The binder covered a surface of a lumazine-binding protein from Flavobacteriaceae where a helix, a loop and several strands formed a hydrophobic patch flanked by charged residues. All structures and binding changes described here were computed predictions, not measurements.

Target: MKRFSFSLLFFCLTFTISAQNSSEEEAIKKTVETFFEGFHARDSVIMKSVLADGVIVQTIGKAKSGEIKLHQEDIHKVLKGIVSIPLDTDFKEVLHSFEIKIDGAMANAWTPYSLYINEEFSHCGVNNFQLFKENGDWKIIYLIDTRRREGCEEKKLK

Starting 94-residue minibinder: GESDEGLTEDEQEERFERLMKRMLILVYLKQMGGPLEEAHIDELFERYMKELLAASPSVRARVLASLVRYLRKYPDNPAVREVAFLIIRAYANR

Co-folded model of the target and the binder:
Amino acid sequence: MKRFSFSLLFFCLTFTISAQNSSEEEAIKKTVETFFEGFHARDSVIMKSVLADGVIVQTIGKAKSGEIKLHQEDIHKVLKGIVSIPLDTDFKEVLHSFEIKIDGAMANAWTPYSLYINEEFSHCGVNNFQLFKENGDWKIIYLIDTRRREGCEEKKLK
Amino acid sequence: GESDEGLTEDEQEERFERLMKRMLILVYLKQMGGPLEEAHIDELFERYMKELLAASPSVRARVLASLVRYLRKYPDNPAVREVAFLIIRAYANR
């Protein structure tokens, strides 16, 4: 009887921890989705709402020379550039999956993506988000992505 | 790029507009993230110009007029200016 009582209590604790992690995964997913909502709407206020102060943004890709390069973005320049894109130019970043890891107030989101411009495939890659839970809200503290036109599912079909 | 064979003039103009807008987004990404998009922009630009020069005089006139209207709609937009001037300059030097 006492052994079954400890096993039931341990099982209940693992169930409640699992439910809390699932809730945190949805909150982290919401943070990432809100960032892309802002991106697609050219709305820097929406994008900033999920960015931490001092967020770092970087990109890895192949330069024209063929060399793989790391570039660091100025977040103010990114936000200014996005809001200046004409509204009659449609683009959509499609996230194919979310792979989320959580450790307390830290999280990571790994999101393979494809970018479409006027419904035509442009390029693919992966977004790697690092997040911090500040005052109950998940904020993006670091975003790095890859960009390529090779090794994409859409590229192989065309 | 694809041949304009079998497309109406409206369909050809729409194809050029879609290609121009793809270059526009890539120019924005280049301006934010450095030179990673240059090879892709070059490919789209070369396709645009090849198809423009192969198009009928009436399609070329319509496409260039549409480009000028787009530039007038967004006269201070750096990416619109870069794409439009790239095309106009190349056409003038053909």
């Amino acid at each position: 009887m006492k052994r079954f009582s400890f096993s039931l209590l341990f099982f209940c604790l693992t169930f409640t921890i699992s439910a809390q992690n699932s809730s945190e995964e949805e909150a982290i997913k919401k943070t990432v989705e809100t960032f892309f909502e802002g991106f697609h709407a050219r709305d820097s206020v929406i994008m900033k709402s999920v960015l931490a102060d001092g967020v770092i943004v970087q990109t890895i890709g192949k330069a024209k020379s063929g060399e793989i390069k790391l570039h660091q973005e100025d977040i103010h320049k990114v936000l200014k550039g996005i809001v200046s894109i004409p509204l009659d130019t449609d683009f959509k970043e499609v996230l194919h999956s979310f792979e989320i890891k959580i450790d307390g107030a830290m999280a990571n989101a790994w999101t393979p993506y494809s970018l479409y411009i006027n419904e035509e495939f442009s390029h693919c890659g992966v977004n790697n988000f690092q997040l911090f839970k500040e005052n109950g809200d998940w904020k993006i503290i670091y975003l790095i992505d890859t960009r390529r036109r090779e090794g994409c599912e859409e590229k192989k079909l065309k | 790029g694809e041949s304009d064979e079998g497309l109406t003039e409206d369909e050809q103009e729409e194809r050029f507009e879609r290609l121009m807008k793809r270059m526009l987004i890539l120019v924005y990404l280049k301006q934010m993230g450095g030179p990673l998009e240059e090879a892709h922009i070059d490919e789209l630009f070369e396709r645009y110009m090849k198809e423009l020069l192969a198009a009928s005089p009436s399609v070329r006139a319509r496409v260039l007029a549409s480009l000028v209207r787009y530039l007038r709609k967004y006269p201070d937009n750096p990416a619109v200016r870069e794409v439009a001037f790239l095309i106009i300059r190349a056409y003038a030097n053909r």

Substitutions always refer to the binder, and each mutant was built on and compared with the best design so far.

## Mutant 1

Arg22 to Leu, Tyr28 to His and His40 to Tyr decreased predicted affinity. Leu22 gave up the salt bridge to target Glu120, and His28 lost tyrosine's hydrogen bonds to target Ser84. Tyr40 packed much as histidine had, so the missing polar contacts seemed the likelier cause.

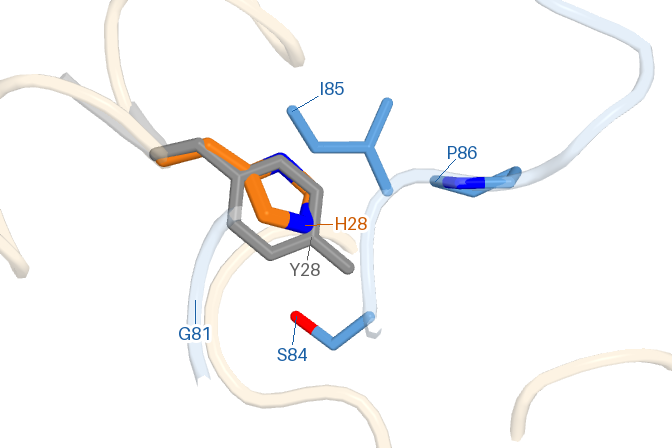
Tyr28 to His, with the old side chain gray, the new one orange, and target Gly81, Ser84, Ile85 and Pro86 blue. Each close-up shows one of several predicted models, with close polar atoms joined by dashes; the text follows the consensus of the predictions, so the two can differ.

## Mutant 2

With Tyr28 to Phe, Leu29 to Gly and Glu37 to Asp, predicted affinity decreased. Lacking a hydroxyl, Phe28 still touched target Ile85 but no longer hydrogen-bonded to target Ser84. Glycine may also have loosened the first helix. Asp37 preserved the salt bridge to target Arg147.

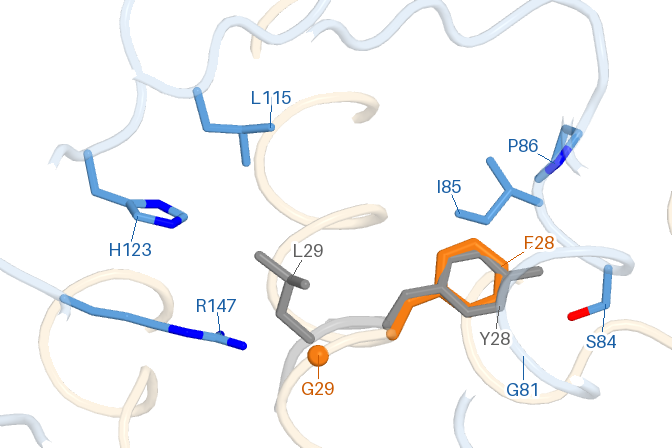
Tyr28 to Phe and Leu29 to Gly, with target Ser84, Ile85 and Leu115.

## Mutant 3

Ile25 to Ala, Gln31 to Tyr and His40 to Glu sharply decreased predicted affinity, and the binder could not be placed reliably. Ile25 had nestled against target Ile85, Thr89, Phe91 and Ile117, a largely hydrophobic patch that alanine was probably too small to cover.

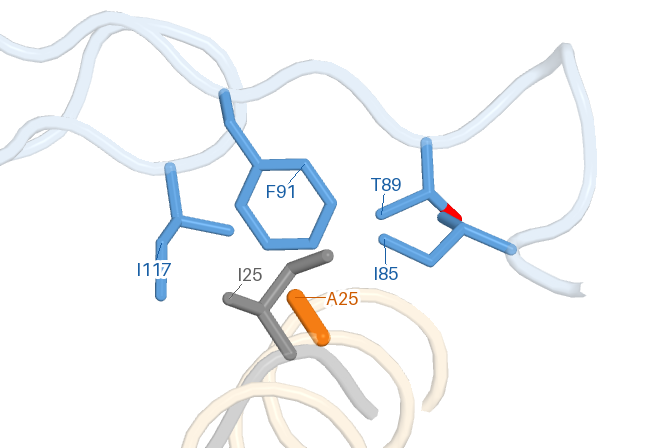
Ile25 to Ala, with target Ile85, Thr89, Phe91 and Ile117.

## Mutant 4

Combining Tyr28 to Arg, Gly34 to Met and Lys73 to Ile greatly decreased predicted affinity, leaving no dependable model of the complex. Only Tyr28 had made substantial contact, so putting a charge there, beside target Ile85, was a plausible cause.

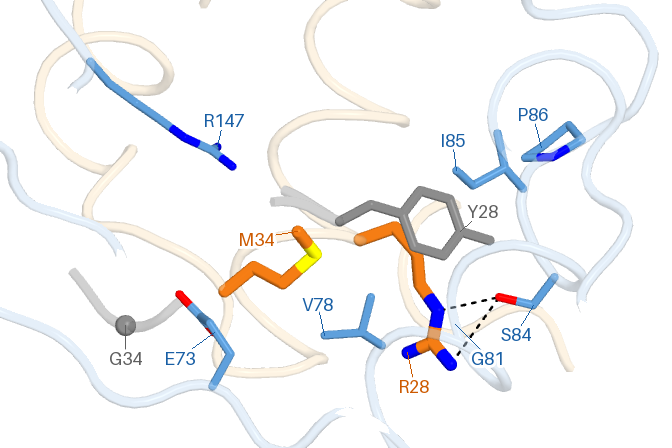
Tyr28 to Arg and Gly34 to Met, with target Glu73, Ser84 and Ile85.

## Mutant 5

Phe45 to Lys, Asn77 to Gln and Ile88 to Met increased predicted affinity, and all three were carried forward. Gln77 hydrogen-bonded to the side chain of target Ser84, whereas asparagine had bonded to its backbone. The other two positions made no stable target contact before or after. Binder Tyr74 gained a hydrogen bond to target Asp88, while Tyr28 lost one to target Ser84.

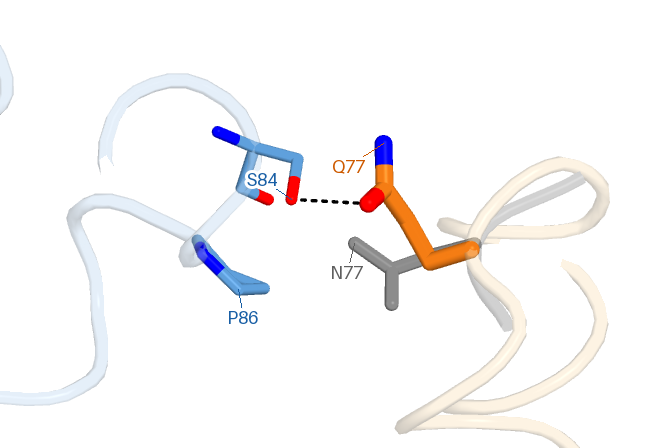
Asn77 to Gln, with target Ser84 and Pro86.

## Mutant 6

After Glu43 to Asn, Tyr74 to His and Gln77 to Tyr, predicted affinity decreased steeply. Each removed a polar link: respectively, the salt bridge to target Arg149 and the hydrogen bonds to target Asp88 and Ser84. New contacts along the binder's first helix apparently could not compensate.

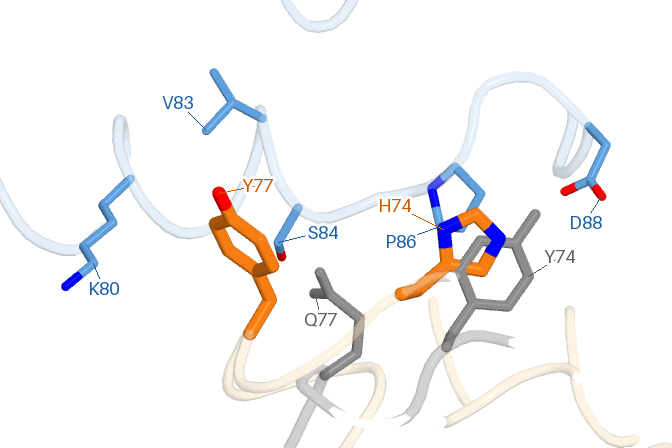
Gln77 to Tyr and Tyr74 to His, with target Ser84, Pro86 and Asp88.

## Mutant 7

Phe16 to Tyr, Ile41 to Lys and Gln77 back to Asn increased predicted affinity, making this the best design so far. Asn77 again bonded to the backbone of target Ser84, and positions 16 and 41 still made no lasting target contact.

The binder also shifted. Its Lys21 traded a hydrogen bond to target Asp88 for one to target Asn118, Arg18 lost its salt bridge to target Glu120, and Tyr28 now reached target Phe91, Leu115 and Ile117. That hydrophobic seat may have helped, though the contacts did not reveal what drove the shift.

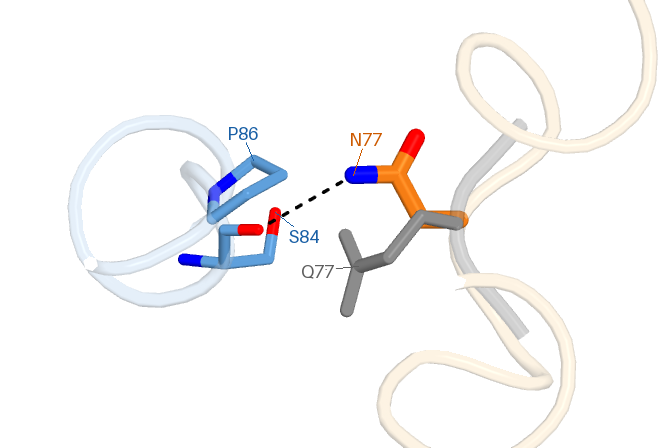
Gln77 to Asn, with target Ser84 and Pro86.

## Mutant 8

Leu71 to Met, Pro78 to Glu and Leu86 to Glu left predicted affinity essentially unchanged and were not kept. Neither the old nor the new residues touched the target consistently, which probably explained the tolerance.

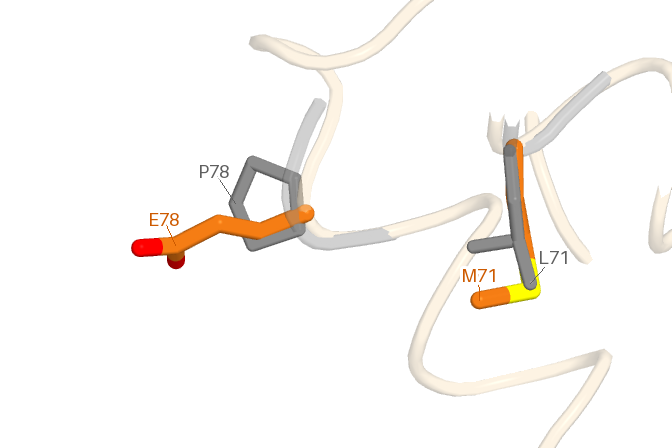
Leu71 to Met and Pro78 to Glu, with no target residue near enough to draw.

## Mutant 9

Leu24 to Pro, Leu36 to Val and Tyr74 to Met brought a large decrease in predicted affinity. Leu36 had lain against target Thr59, Ile60, Gly61 and His71, of which the shorter valine reached only Gly61. Met74 lost the hydrogen bond to the backbone of target Leu87. Pro24 touched target Thr89 instead of Asp88 and may have distorted the first helix.

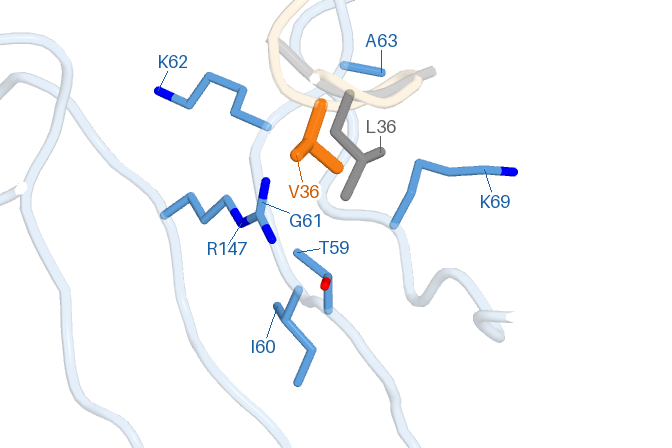
Leu36 to Val, with target Thr59, Ile60 and Gly61.

## Mutant 10

With Val27 to Ala, Glu37 to Arg and His40 to Gln, predicted affinity decreased greatly, and the binder's placement became uncertain. The old residues had contacted target Pro86, Lys62 and Arg149, respectively. Reversing the charge at position 37 probably suited its basic surroundings poorly.

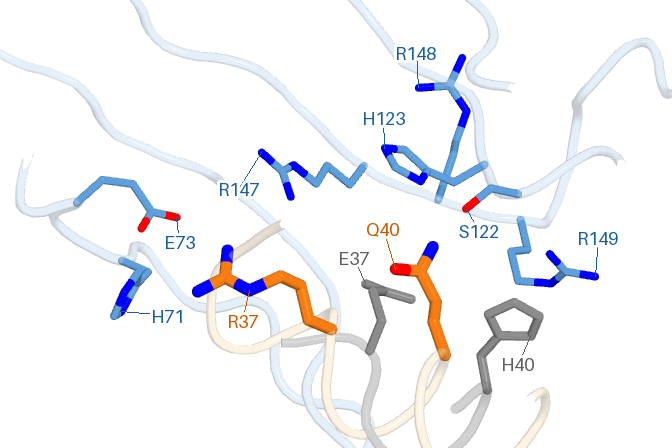
Glu37 to Arg and His40 to Gln, with target Arg147 and Arg149.

## Mutant 11

Lys21 to Asn, Tyr28 to Met and Gln31 to Thr strongly decreased predicted affinity. Methionine lost the ring's contacts with target Phe91 and Leu115, suggesting that it filled the patch less well. The shorter Thr31 lost hydrogen bonds to target Gly81 and Ser84, and the backbone at position 21 no longer bonded to target Asn118.

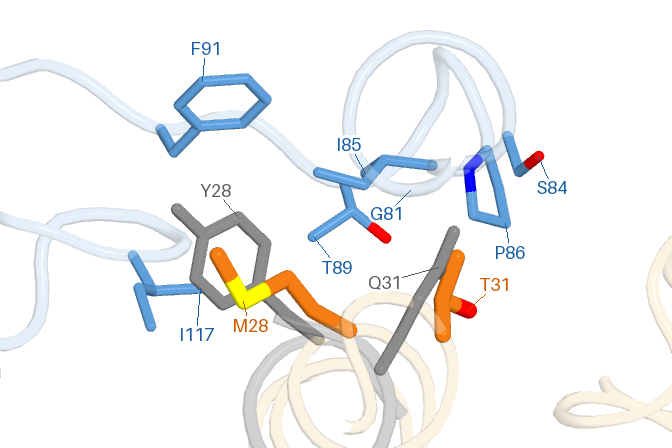
Tyr28 to Met and Gln31 to Thr, with target Gly81, Ser84 and Phe91.

## Mutant 12

Together, Ile25 to Ser, Leu36 to Arg and Glu37 to Asp decreased predicted affinity sharply. The small, polar Ser25 kept contact with target Ile117 but lost Asn118 and Glu120. Arg36 formed a salt bridge with target Glu73 yet sat near target Arg147, a likely source of repulsion. Asp37 lost the hydrogen bonds to target Lys62 and only grazed it.

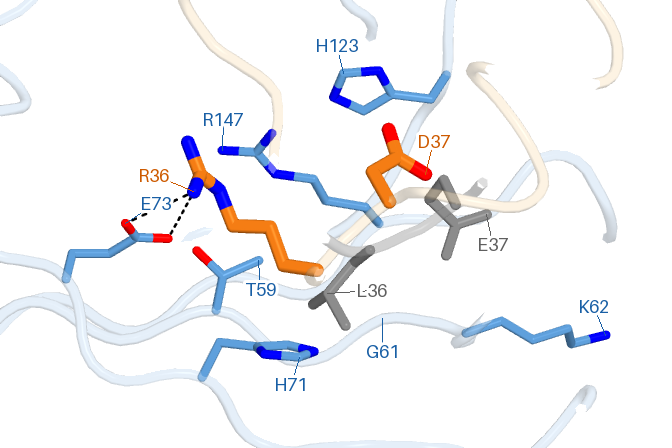
Leu36 to Arg and Glu37 to Asp, with target Lys62, Glu73 and Arg147.

## Mutant 13

With Met23 to Phe, Leu36 to Glu and Pro78 to Glu, predicted affinity increased, and all three were kept. Glu36 gave up most of leucine's packing but stayed against target Gly61 and formed a salt bridge with target Arg147. Positions 23 and 78 had no stable target contacts, so charge pairing was a plausible explanation, although Glu36 was never tested alone.

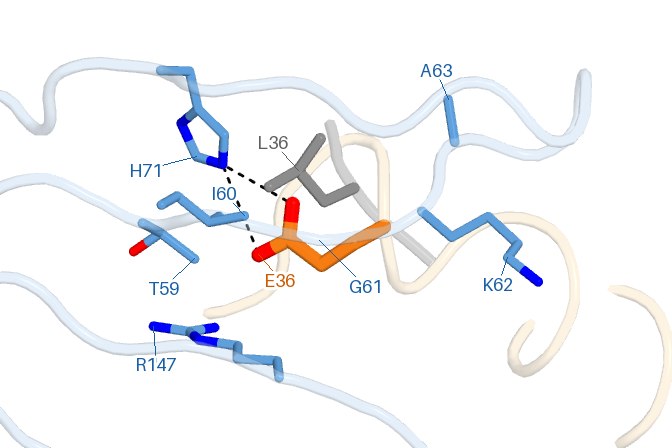
Leu36 to Glu, with target Gly61, His71 and Arg147.

## Mutant 14

His40 to Ala, Tyr70 to Arg and Tyr74 to Ile greatly decreased predicted affinity, and no trustworthy complex emerged. The three rings had supplied packing, as well as hydrogen bonds to target Arg149, Asp88 and Leu87, respectively. Replacing them together may have loosened both ends of the interface.

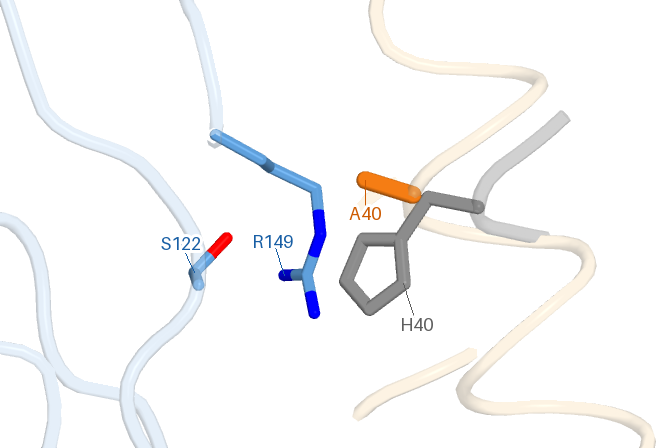
His40 to Ala, with target Ser122 and Arg149.

## Mutant 15

Glu37 to Ser, His40 to Trp and Tyr74 to Leu produced a steep decrease in predicted affinity and left the binding arrangement unresolved. Serine lacked the charge that had paired with target Arg147, and leucine lacked the hydroxyl for bonding to target Leu87. Tryptophan may have fitted poorly where histidine had bonded to target Arg149.

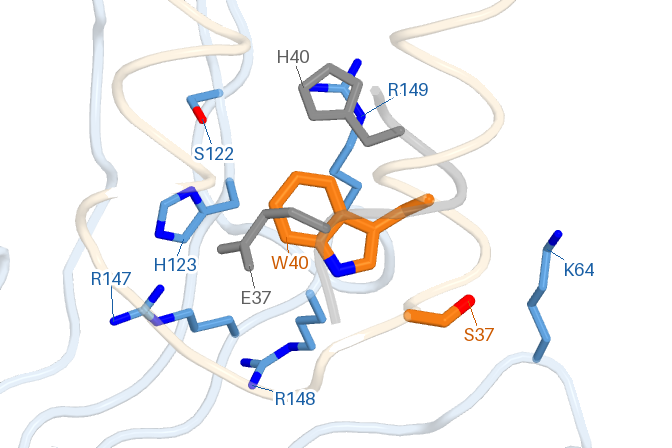
His40 to Trp and Glu37 to Ser, with target Arg147 and Arg149.

## What the predictions favored

Mutant 13 was the best design overall, with predicted affinity far above that of the start. It carried Phe16 to Tyr, Met23 to Phe, Leu36 to Glu, Ile41 to Lys, Phe45 to Lys, Pro78 to Glu and Ile88 to Met.

Final sequence: GESDEGLTEDEQEERYERLMKRFLILVYLKQMGGPEEEAHKDELKERYMKELLAASPSVRARVLASLVRYLRKYPDNEAVREVAFLIMRAYANR

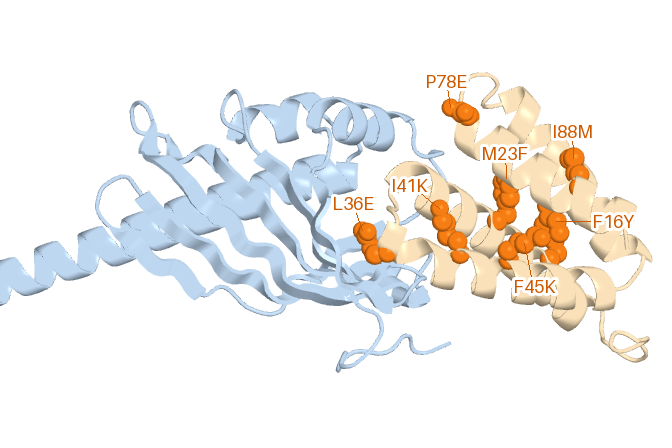
The final complex, with the target pale blue, the binder pale orange and side chains that differ from the start as orange spheres.

Because substitutions came in groups, the preferences of single positions remained inferences. On the binder's first helix, the predictions favored bulky hydrophobic or aromatic side chains: Ile25 against target Ile117, Tyr28 among target Ile85, Phe91, Leu115 and Ile117, and Met32 beside target Ile82. Along target residues 81 to 88, they favored hydrogen-bonding side chains, namely the binder's amides Gln31 and Asn77 and its tyrosines at 70 and 74. On the second helix, they favored glutamates at 36 and 37 facing target Arg147, with His40 against target Arg149.

The changes to avoid, as modelled, were shrinking Ile25, replacing Tyr28, His40 or Tyr74, placing positive charge at 36 or 37, and putting proline or glycine into the first helix.